# Redesigning a minibinder for segregation and condensation protein B

The target is segregation and condensation protein B from Veillonellaceae.

Target sequence: MRGLSRLAALLEAFLFVKGDPVTMEELVSTLKENPDEIEKALALLKERYGKDDSGITLHETGAGWSLATKKEYDAWLTETLGKQTPLSGAALETLAVIAMKEPVTRAEIEKIRGVSAGRILAALLEKELVEERGRLEVPGRPILYGTTKQFLKCTGLSSVSELKMKWAHAPDEGELF

Starting binder: GYEEYLERQIFTKRLEIAMLKTELREGDNENGFTPDELRRMIAAAEAELRELMRMLEEYKAAQ

Backbone model:
Amino acid sequence: MRGLSRLAALLEAFLFVKGDPVTMEELVSTLKENPDEIEKALALLKERYGKDDSGITLHETGAGWSLATKKEYDAWLTETLGKQTPLSGAALETLAVIAMKEPVTRAEIEKIRGVSAGRILAALLEKELVEERGRLEVPGRPILYGTTKQFLKCTGLSSVSELKMKWAHAPDEGELF
Amino acid sequence: GYEEYLERQIFTKRLEIAMLKTELREGDNENGFTPDELRRMIAAAEAELRELMRMLEEYKAAQ
């Protein structure tokens, strides 16, 4: 049986690496300690984090135990790290090219933009602003990309046809959006 | 050419403005920006759009 301080340190390291909530059953199996000793170690960690010089705390849910940042820092963390910046200039330009040319291949996007588009396409797909729309029937059968319903929601457009008619032809037709 | 580049920049800026205005209208602040921050971002983007349009006009007049 380990000393309580050593058990708490091991528990902390395990929870830190794991990231996701861990059940008591998994803690028992992994640490090879009885539940009573693990509960004592959890209580020690909770007391340690309860001081105002810790930015983290022990979080218990129905899914188990995890480490989390303290709620009092949520606003600062959101302001500092979690504010969604507008899409990067490169991501916006790539999105604009896809909207103007859909359905369009990566190779055509890269030709128009003059730069690699792989990472940006992955980000736009993850944000669901762009989707795969089948494959071009040429050697290699490259993927065709287009905008999504989420894109229309985010831009306030009724359809891509509206965008192409209003924006692509002339700036002196007025400001239409 | 340069004309086509400017036209793409104008289109891209219009898209950015549309997305910002939609976020302001939705009012959910999911990105952490306040309405006042969004209004300032829109104003800045609209100022950039006006400058791009002026540059395009100037370029076309010089051709």

None of these binders has been made or tested, so every structure and outcome is a computed prediction.

## Thr12→Asn/Leu15→Ile/Ala18→Asn

On the binder's first helix, Thr12 rests on the target's Leu92 and Glu93, Leu15 on Leu95, Ala96 and Phe151, and Ala18 on Thr155. Are these substitutions tolerated?

No, predicted affinity falls sharply, and no reliable bound structure emerges. Polar amides and a β-branched isoleucine may suit this mostly nonpolar surface poorly, but their effects cannot be separated.

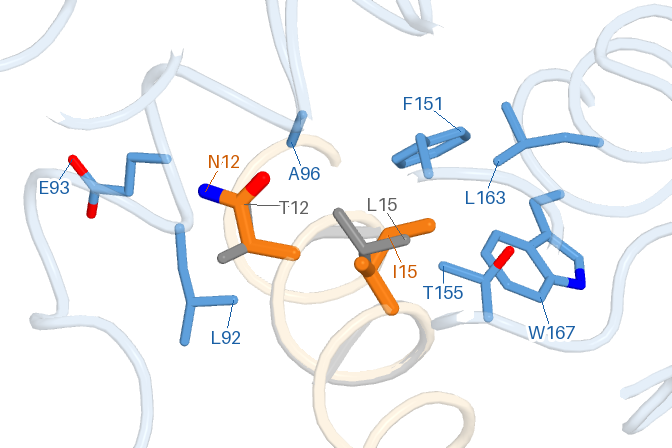
Leu15→Ile and Thr12→Asn laid onto the baseline pose near target Leu92, Glu93, Ala96 and Phe151, with old side chains gray, new ones orange and target residues blue. The close-ups each come from a single predicted structure, whose polar contacts are dashed; the text follows the consensus of the predictions, so the two can differ.

## Leu15→Trp

Here only the binder's Leu15 changes, facing target Leu95, Ala96 and Phe151. Does tryptophan leave binding unchanged?

No, predicted binding drops steeply, again without a trustworthy pose. The indole is probably too large for the space leucine fills.

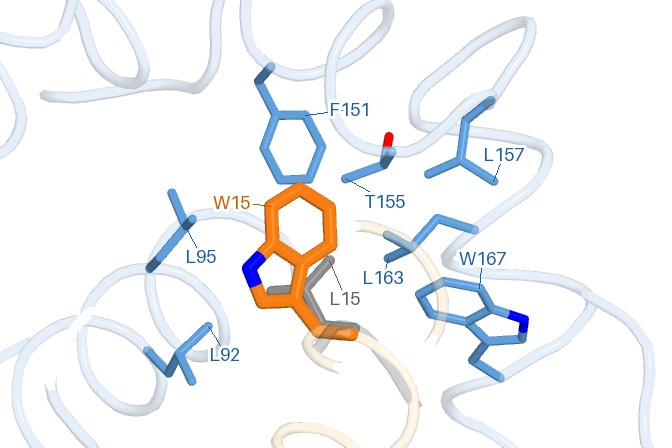
Leu15→Trp laid onto the baseline pose near target Leu92, Leu95 and Phe151.

## Arg8→Ile/Glu16→Ala/Ala18→Asp

In the first helix, Arg8 lies against the target's Met100 and Ile112, Glu16 against Leu92, and Ala18 against Thr155. Does this variant bind more or less avidly?

About equally, the prediction says, so the baseline stays. Ile8 meets target Glu93 instead, Ala16 only grazes Leu92, and Asp18 keeps Thr155 while forming a salt bridge with Lys166. Gains and losses may cancel.

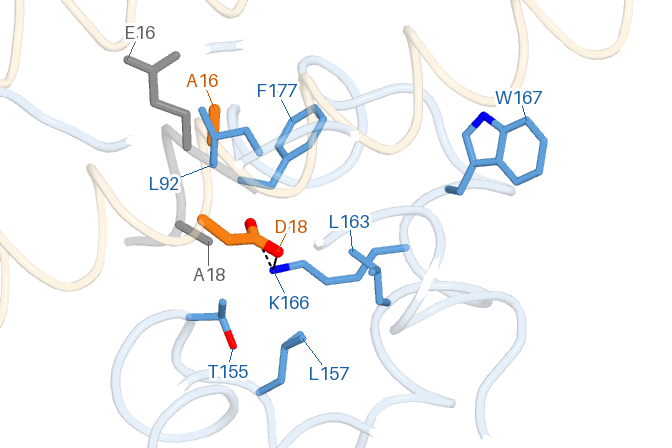
Ala18→Asp and Glu16→Ala with target Leu92, Thr155 and Lys166.

## Arg8→Lys/Phe11→Met/Asn31→Ser

Beside Arg8 and its contacts with target Met100 and Ile112, the binder's Phe11 covers Ala96, Met100, Leu163 and Trp167. Asn31, in the binder's loop, packs against target Gln84 and shares a backbone hydrogen bond with it. Is this variant a stronger binder?

No, it is predicted to be weaker. Lys8 hardly reaches Ile112, Met11 loses Ala96, and Ser31 gives up the hydrogen bond. Thinner contact at all three sites could explain the decline.

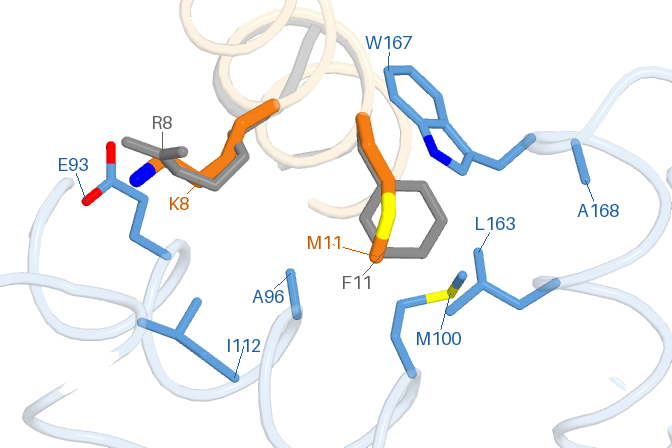
Phe11→Met and Arg8→Lys with target Ala96, Met100, Ile112, Leu163 and Trp167.

## Arg14→Leu/Met19→Phe/Glu30→Pro

On the first helix, Arg14 touches the target's Trp167, and Met19 touches Leu87, Cys154 and Thr155. Glu30, in the loop, has no lasting contact. What is the expected effect?

Binding is expected to improve, and all three substitutions enter the baseline. Leu14 adds target Phe177, while Phe19 keeps methionine's partners and also reaches Leu92, Leu95 and Leu129. Pro30 makes no lasting contact. Fuller hydrophobic packing is the likely benefit, though no substitution can claim it alone.

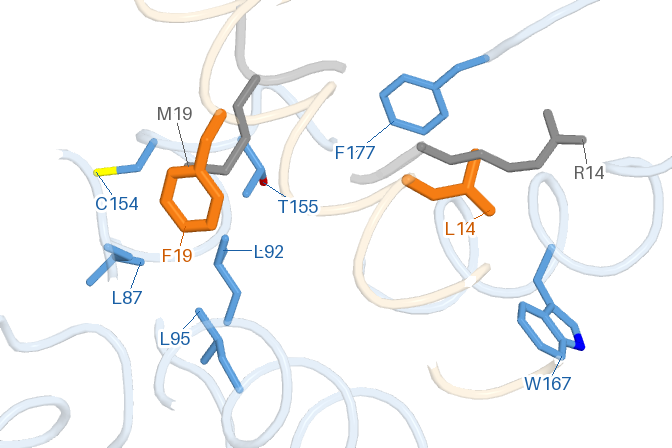
Met19→Phe and Arg14→Leu with target Leu87, Leu92, Leu95, Trp167 and Phe177.

## Arg8→Gln/Phe19→Met/Lys21→Pro

The binder's Arg8 now forms a salt bridge with target Glu93 and touches Val97 and Ile112. Phe19 fills the leucine-rich patch, and Lys21 brushes Leu176 and Phe177. Does this variant make the association less stable?

Yes, far less stable in the prediction. Gln8 barely meets the target, Met19 loses Leu92, Leu95 and Cys154, and the binder's Gln9 drops its hydrogen bond to Glu93. Pro21 has no steady contact and may distort the first helix, since proline lacks a backbone hydrogen-bond donor.

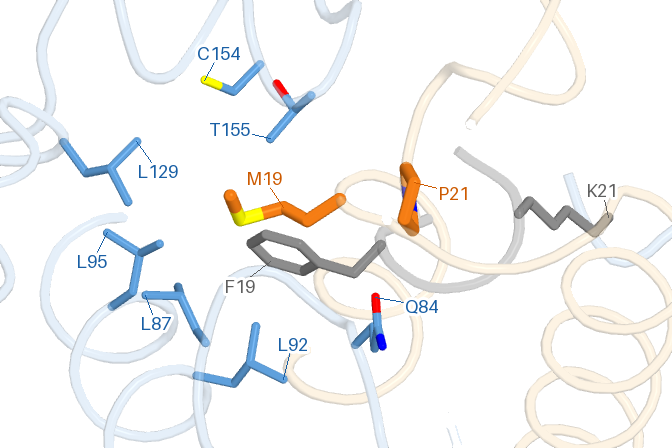
Phe19→Met and Lys21→Pro with target Leu87, Leu92, Leu95 and Leu129.

## Leu14→Val/Phe19→Tyr/Gly32→Glu

The binder's Leu14 sits against target Trp167 and Phe177, Phe19 among the leucines, and the loop's Gly32 just within reach of Thr78 and Lys83. Does affinity survive these substitutions?

No, the predicted loss is large. Val14 trades Trp167 for Leu163, and Glu32 only skims Lys83. Tyr19 touches Pro86, Leu87 and Cys154 but leaves Leu92, Leu95 and Leu129, perhaps because its hydroxyl is costly to bury there.

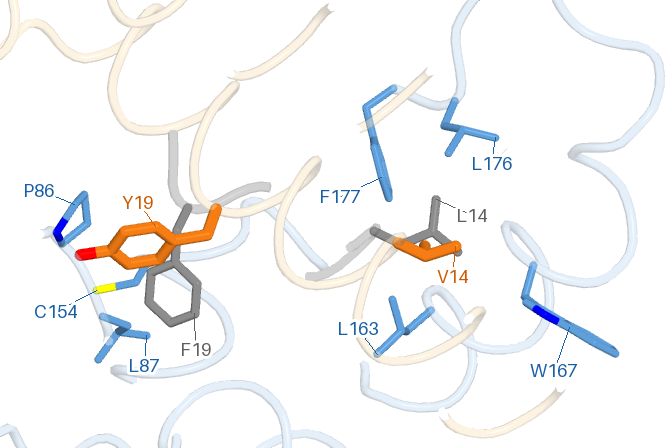
Phe19→Tyr and Leu14→Val with target Pro86, Leu87, Cys154, Trp167 and Phe177.

## Phe11→Lys/Lys21→Trp/Phe33→Pro

The binder's Phe11 lies on target Ala96, Met100, Leu163, Lys164 and Trp167. Lys21 grazes Leu176 and Phe177, and the loop's Phe33 leans on Lys83 and Gln84. Is binding left as it was?

No, predicted binding falls a long way, and no dependable pose remains. A charge on the largely hydrophobic site of Phe11 is one plausible cause, though the other substitutions may contribute.

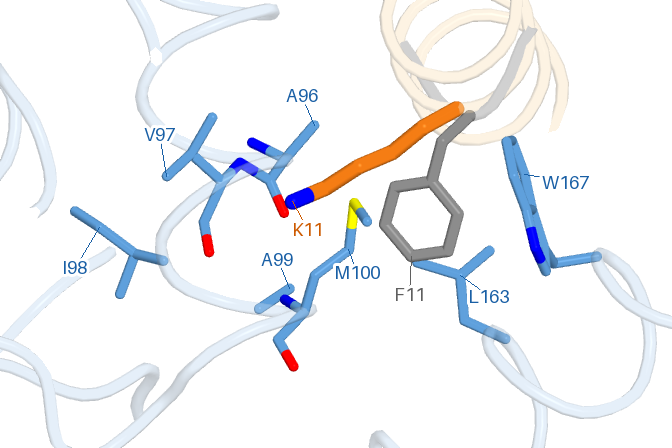
Phe11→Lys laid onto the baseline pose near target Ala96, Met100, Leu163 and Trp167.

## Leu14→His/Phe19→Met/Asn31→Ser

This variant replaces Leu14, on target Trp167 and Phe177, Phe19, in the leucine patch, and Asn31, backbone-bonded to Gln84. Is its grip tighter or looser?

It is predicted to be about the same, and the baseline stands. The binder shifts position: His14 keeps Trp167, Met19 holds Leu87, Cys154 and Thr155, Ser31 retains the backbone bond, and Ala18 gains Trp167. The reduced packing does not explain the tie, which cautions against treating Phe19 as indispensable.

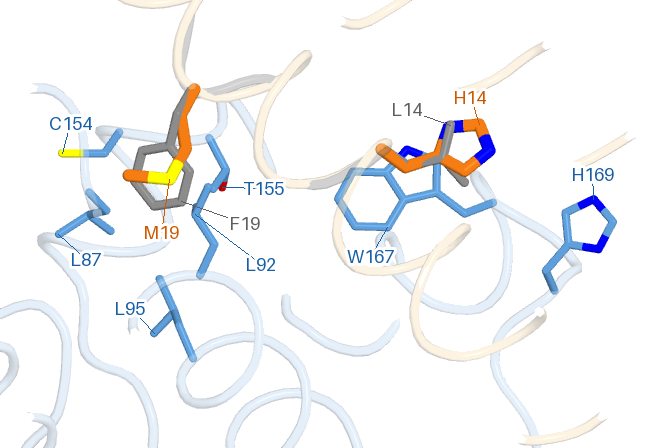
Phe19→Met and Leu14→His, with the old binder laid onto the new pose, near target Leu87, Cys154, Thr155 and Trp167.

## Arg8→Leu

The binder's Arg8 touches target Val97 and Ile112 and pairs with Glu93. Does leucine make a stronger binder?

Yes, it is predicted to be stronger, and Leu8 joins the baseline. It packs against Glu93 and Val97, although the salt bridge and Ile112 contact disappear, as does the contact between binder Phe11 and target Trp167. A compact, helix-friendly hydrophobe seems to be worth more here than an ion pair.

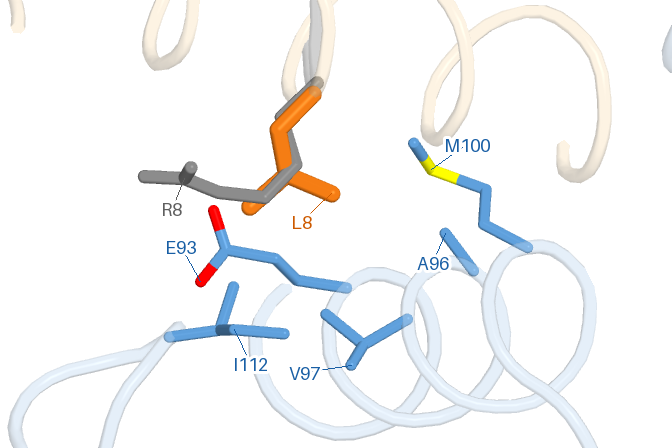
Arg8→Leu with target Glu93, Val97 and Ile112.

## Glu16→Asp/Phe19→Leu/Thr22→Ser

Along the first helix, Glu16 touches target Leu92 and Phe19 occupies the leucine patch. Thr22 packs against Cys154 and Thr155 and hydrogen-bonds to the backbone of Thr155 and Gly156. What should these substitutions do to binding?

They are expected to diminish it greatly. Asp16 still meets Leu92, but Leu19 keeps only Cys154 and Thr155, and Ser22 moves its hydrogen bond to the Cys154 backbone. The shorter side chains probably leave this end of the helix loosely seated.

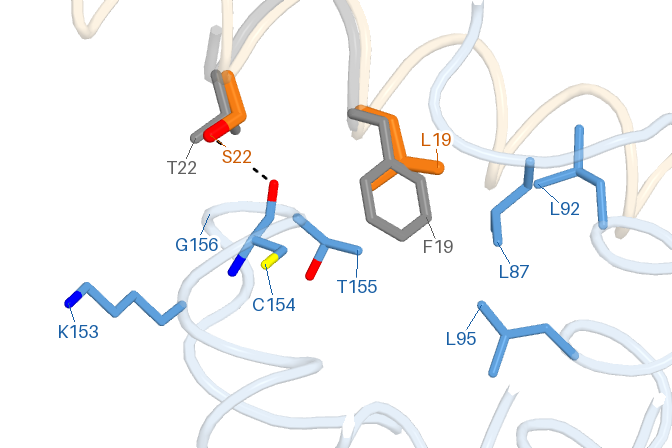
Phe19→Leu and Thr22→Ser with target Leu87, Leu95, Cys154, Thr155 and Gly156.

## Leu14→Val/Leu15→Trp/Phe19→Asp

The binder's Leu14 contacts target Trp167, Leu176 and Phe177, Leu15 contacts Leu95, Ala96, Phe151 and Leu163, and Phe19 sits in its leucine patch. Is the association destabilized?

Yes, severely in the prediction, with no credible bound arrangement. Trp15 was already damaging alone, and Asp19 would likely add the cost of burying a charge.

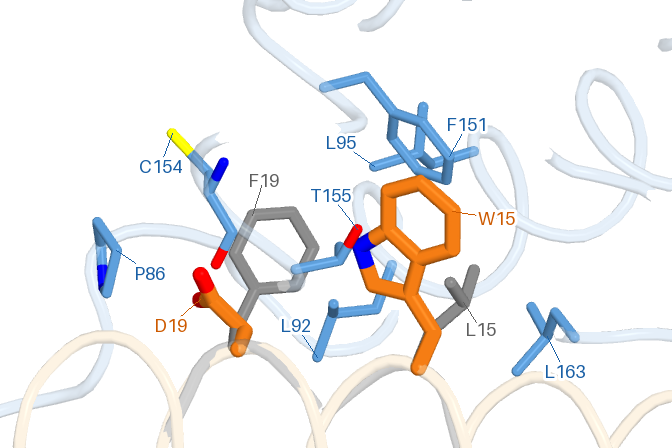
Leu15→Trp and Phe19→Asp laid onto the baseline pose near target Leu92, Leu95, Phe151 and Cys154.

## Leu8→Lys

The binder's Leu8 rests on target Glu93 and Val97. Is lysine tolerated without loss of affinity?

No, predicted affinity declines. Lys8 forms a salt bridge with Glu93 and a hydrogen bond to the Ile112 backbone, yet loses Val97. As with arginine, polar bonds appear not to make up for leucine's packing.

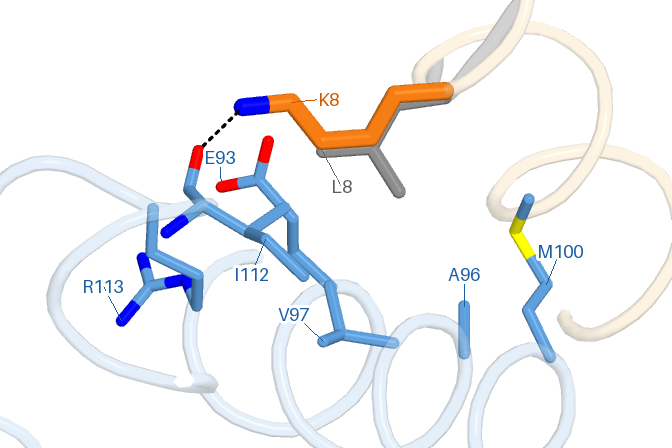
Leu8→Lys with target Glu93, Val97 and Ile112.

## Asn31→Thr

In the current baseline, the loop's Asn31 only brushes target Lys83, Gln84 and Pro86. Does threonine leave binding unchanged?

Yes, predicted binding is essentially the same, and the substitution is not kept. Thr31 makes backbone hydrogen bonds with Lys83 and Gln84 and packs against Pro86, while the binder's Phe33 loses Lys83. The loop may simply be exchanging contacts of similar value.

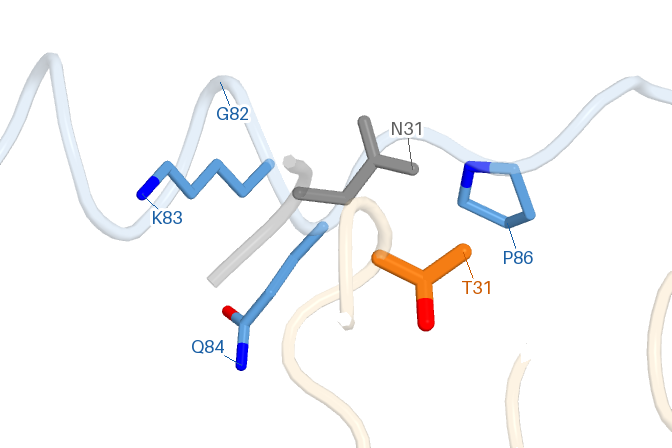
Asn31→Thr with target Lys83, Gln84 and Pro86.

## Phe11→Val/Glu16→Gln/Asn31→Thr

The binder's Phe11 touches target Ala96, Met100, Leu163 and Lys164, Glu16 touches Leu92, and Asn31 skims Lys83, Gln84 and Pro86. Does this variant bind more or less avidly?

More avidly, by prediction, and all three substitutions are carried forward. Val11 keeps Ala96, Met100 and Leu163, Gln16 stays on Leu92, and Thr31 rests on Pro86. Since Thr31 alone made little difference, the gain may come from a smaller hydrophobe at 11 or from removing a charge near target Leu92 and Glu93. The contacts do not settle it.

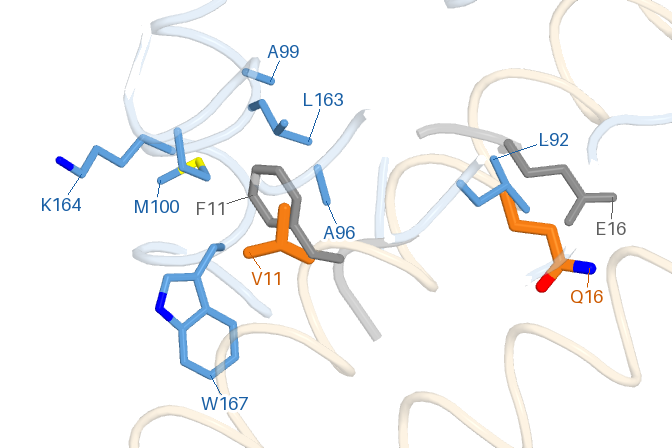
Phe11→Val and Glu16→Gln with target Leu92, Ala96, Met100 and Leu163.

## Leu14→Met/Phe33→Gln/Glu46→Ala

The binder's Leu14 lies on target Trp167 and Phe177, and Phe33 on Pro86. Glu46, in the second helix, has no steady partner. Is this a stronger binder?

No, it is predicted to bind about as well, so the baseline holds. Met14 adds Leu163 and Lys166, while Gln33 barely reaches Pro86 and Ala46 grazes Leu176. The binder's Leu56 also loses Trp167, so the changes may offset one another.

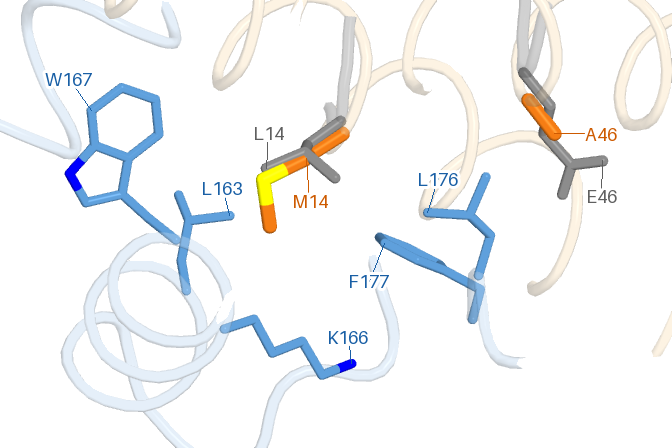
Leu14→Met and Glu46→Ala with target Leu163, Lys166, Trp167, Leu176 and Phe177.

## The resulting design

The best design carries Arg8→Leu/Phe11→Val/Arg14→Leu/Glu16→Gln/Met19→Phe/Glu30→Pro/Asn31→Thr. It is predicted to bind far better than the start, with a confidently modelled interface.

Final sequence: GYEEYLELQIVTKLLQIAFLKTELREGDNPTGFTPDELRRMIAAAEAELRELMRMLEEYKAAQ

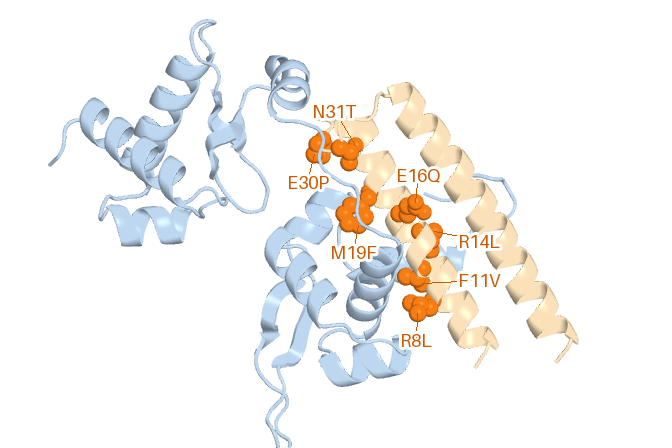
The whole final complex, with the target pale blue, the binder pale orange and side chains that differ from the start as orange spheres.

## What this target wants

The predictions favor a largely hydrophobic face on the binder's first helix. Leu15 sits at its center, against target Leu95, Ala96, Phe151 and Leu163. Position 19 does best with phenylalanine reaching Leu87, Leu92, Leu95 and Leu129, although methionine can serve. Position 8 prefers leucine on Val97 to a positive charge paired with Glu93. Position 11 suits a nonpolar side chain, even one as small as valine, and position 14 accepts leucine or methionine against Trp167 and Phe177.

Polar residues complete the modelled interface: binder Gln9 bonds to target Glu93, Thr12 and Gln16 rest on Leu92, and Thr22 bonds to the backbone of Thr155 and Gly156. The binder's loop, beside target Gln84 and Pro86, looks more forgiving, and its second helix adds packing on Trp167, Ala170 and Leu176.

The clearest things to avoid are tryptophan at binder position 15 and lysine at 8, each predicted to weaken binding alone. Lysine at 11, valine at 14, isoleucine at 15, tyrosine, leucine or aspartate at 19, proline at 21 and serine at 22 are also suspect, but only on the evidence of combined substitutions.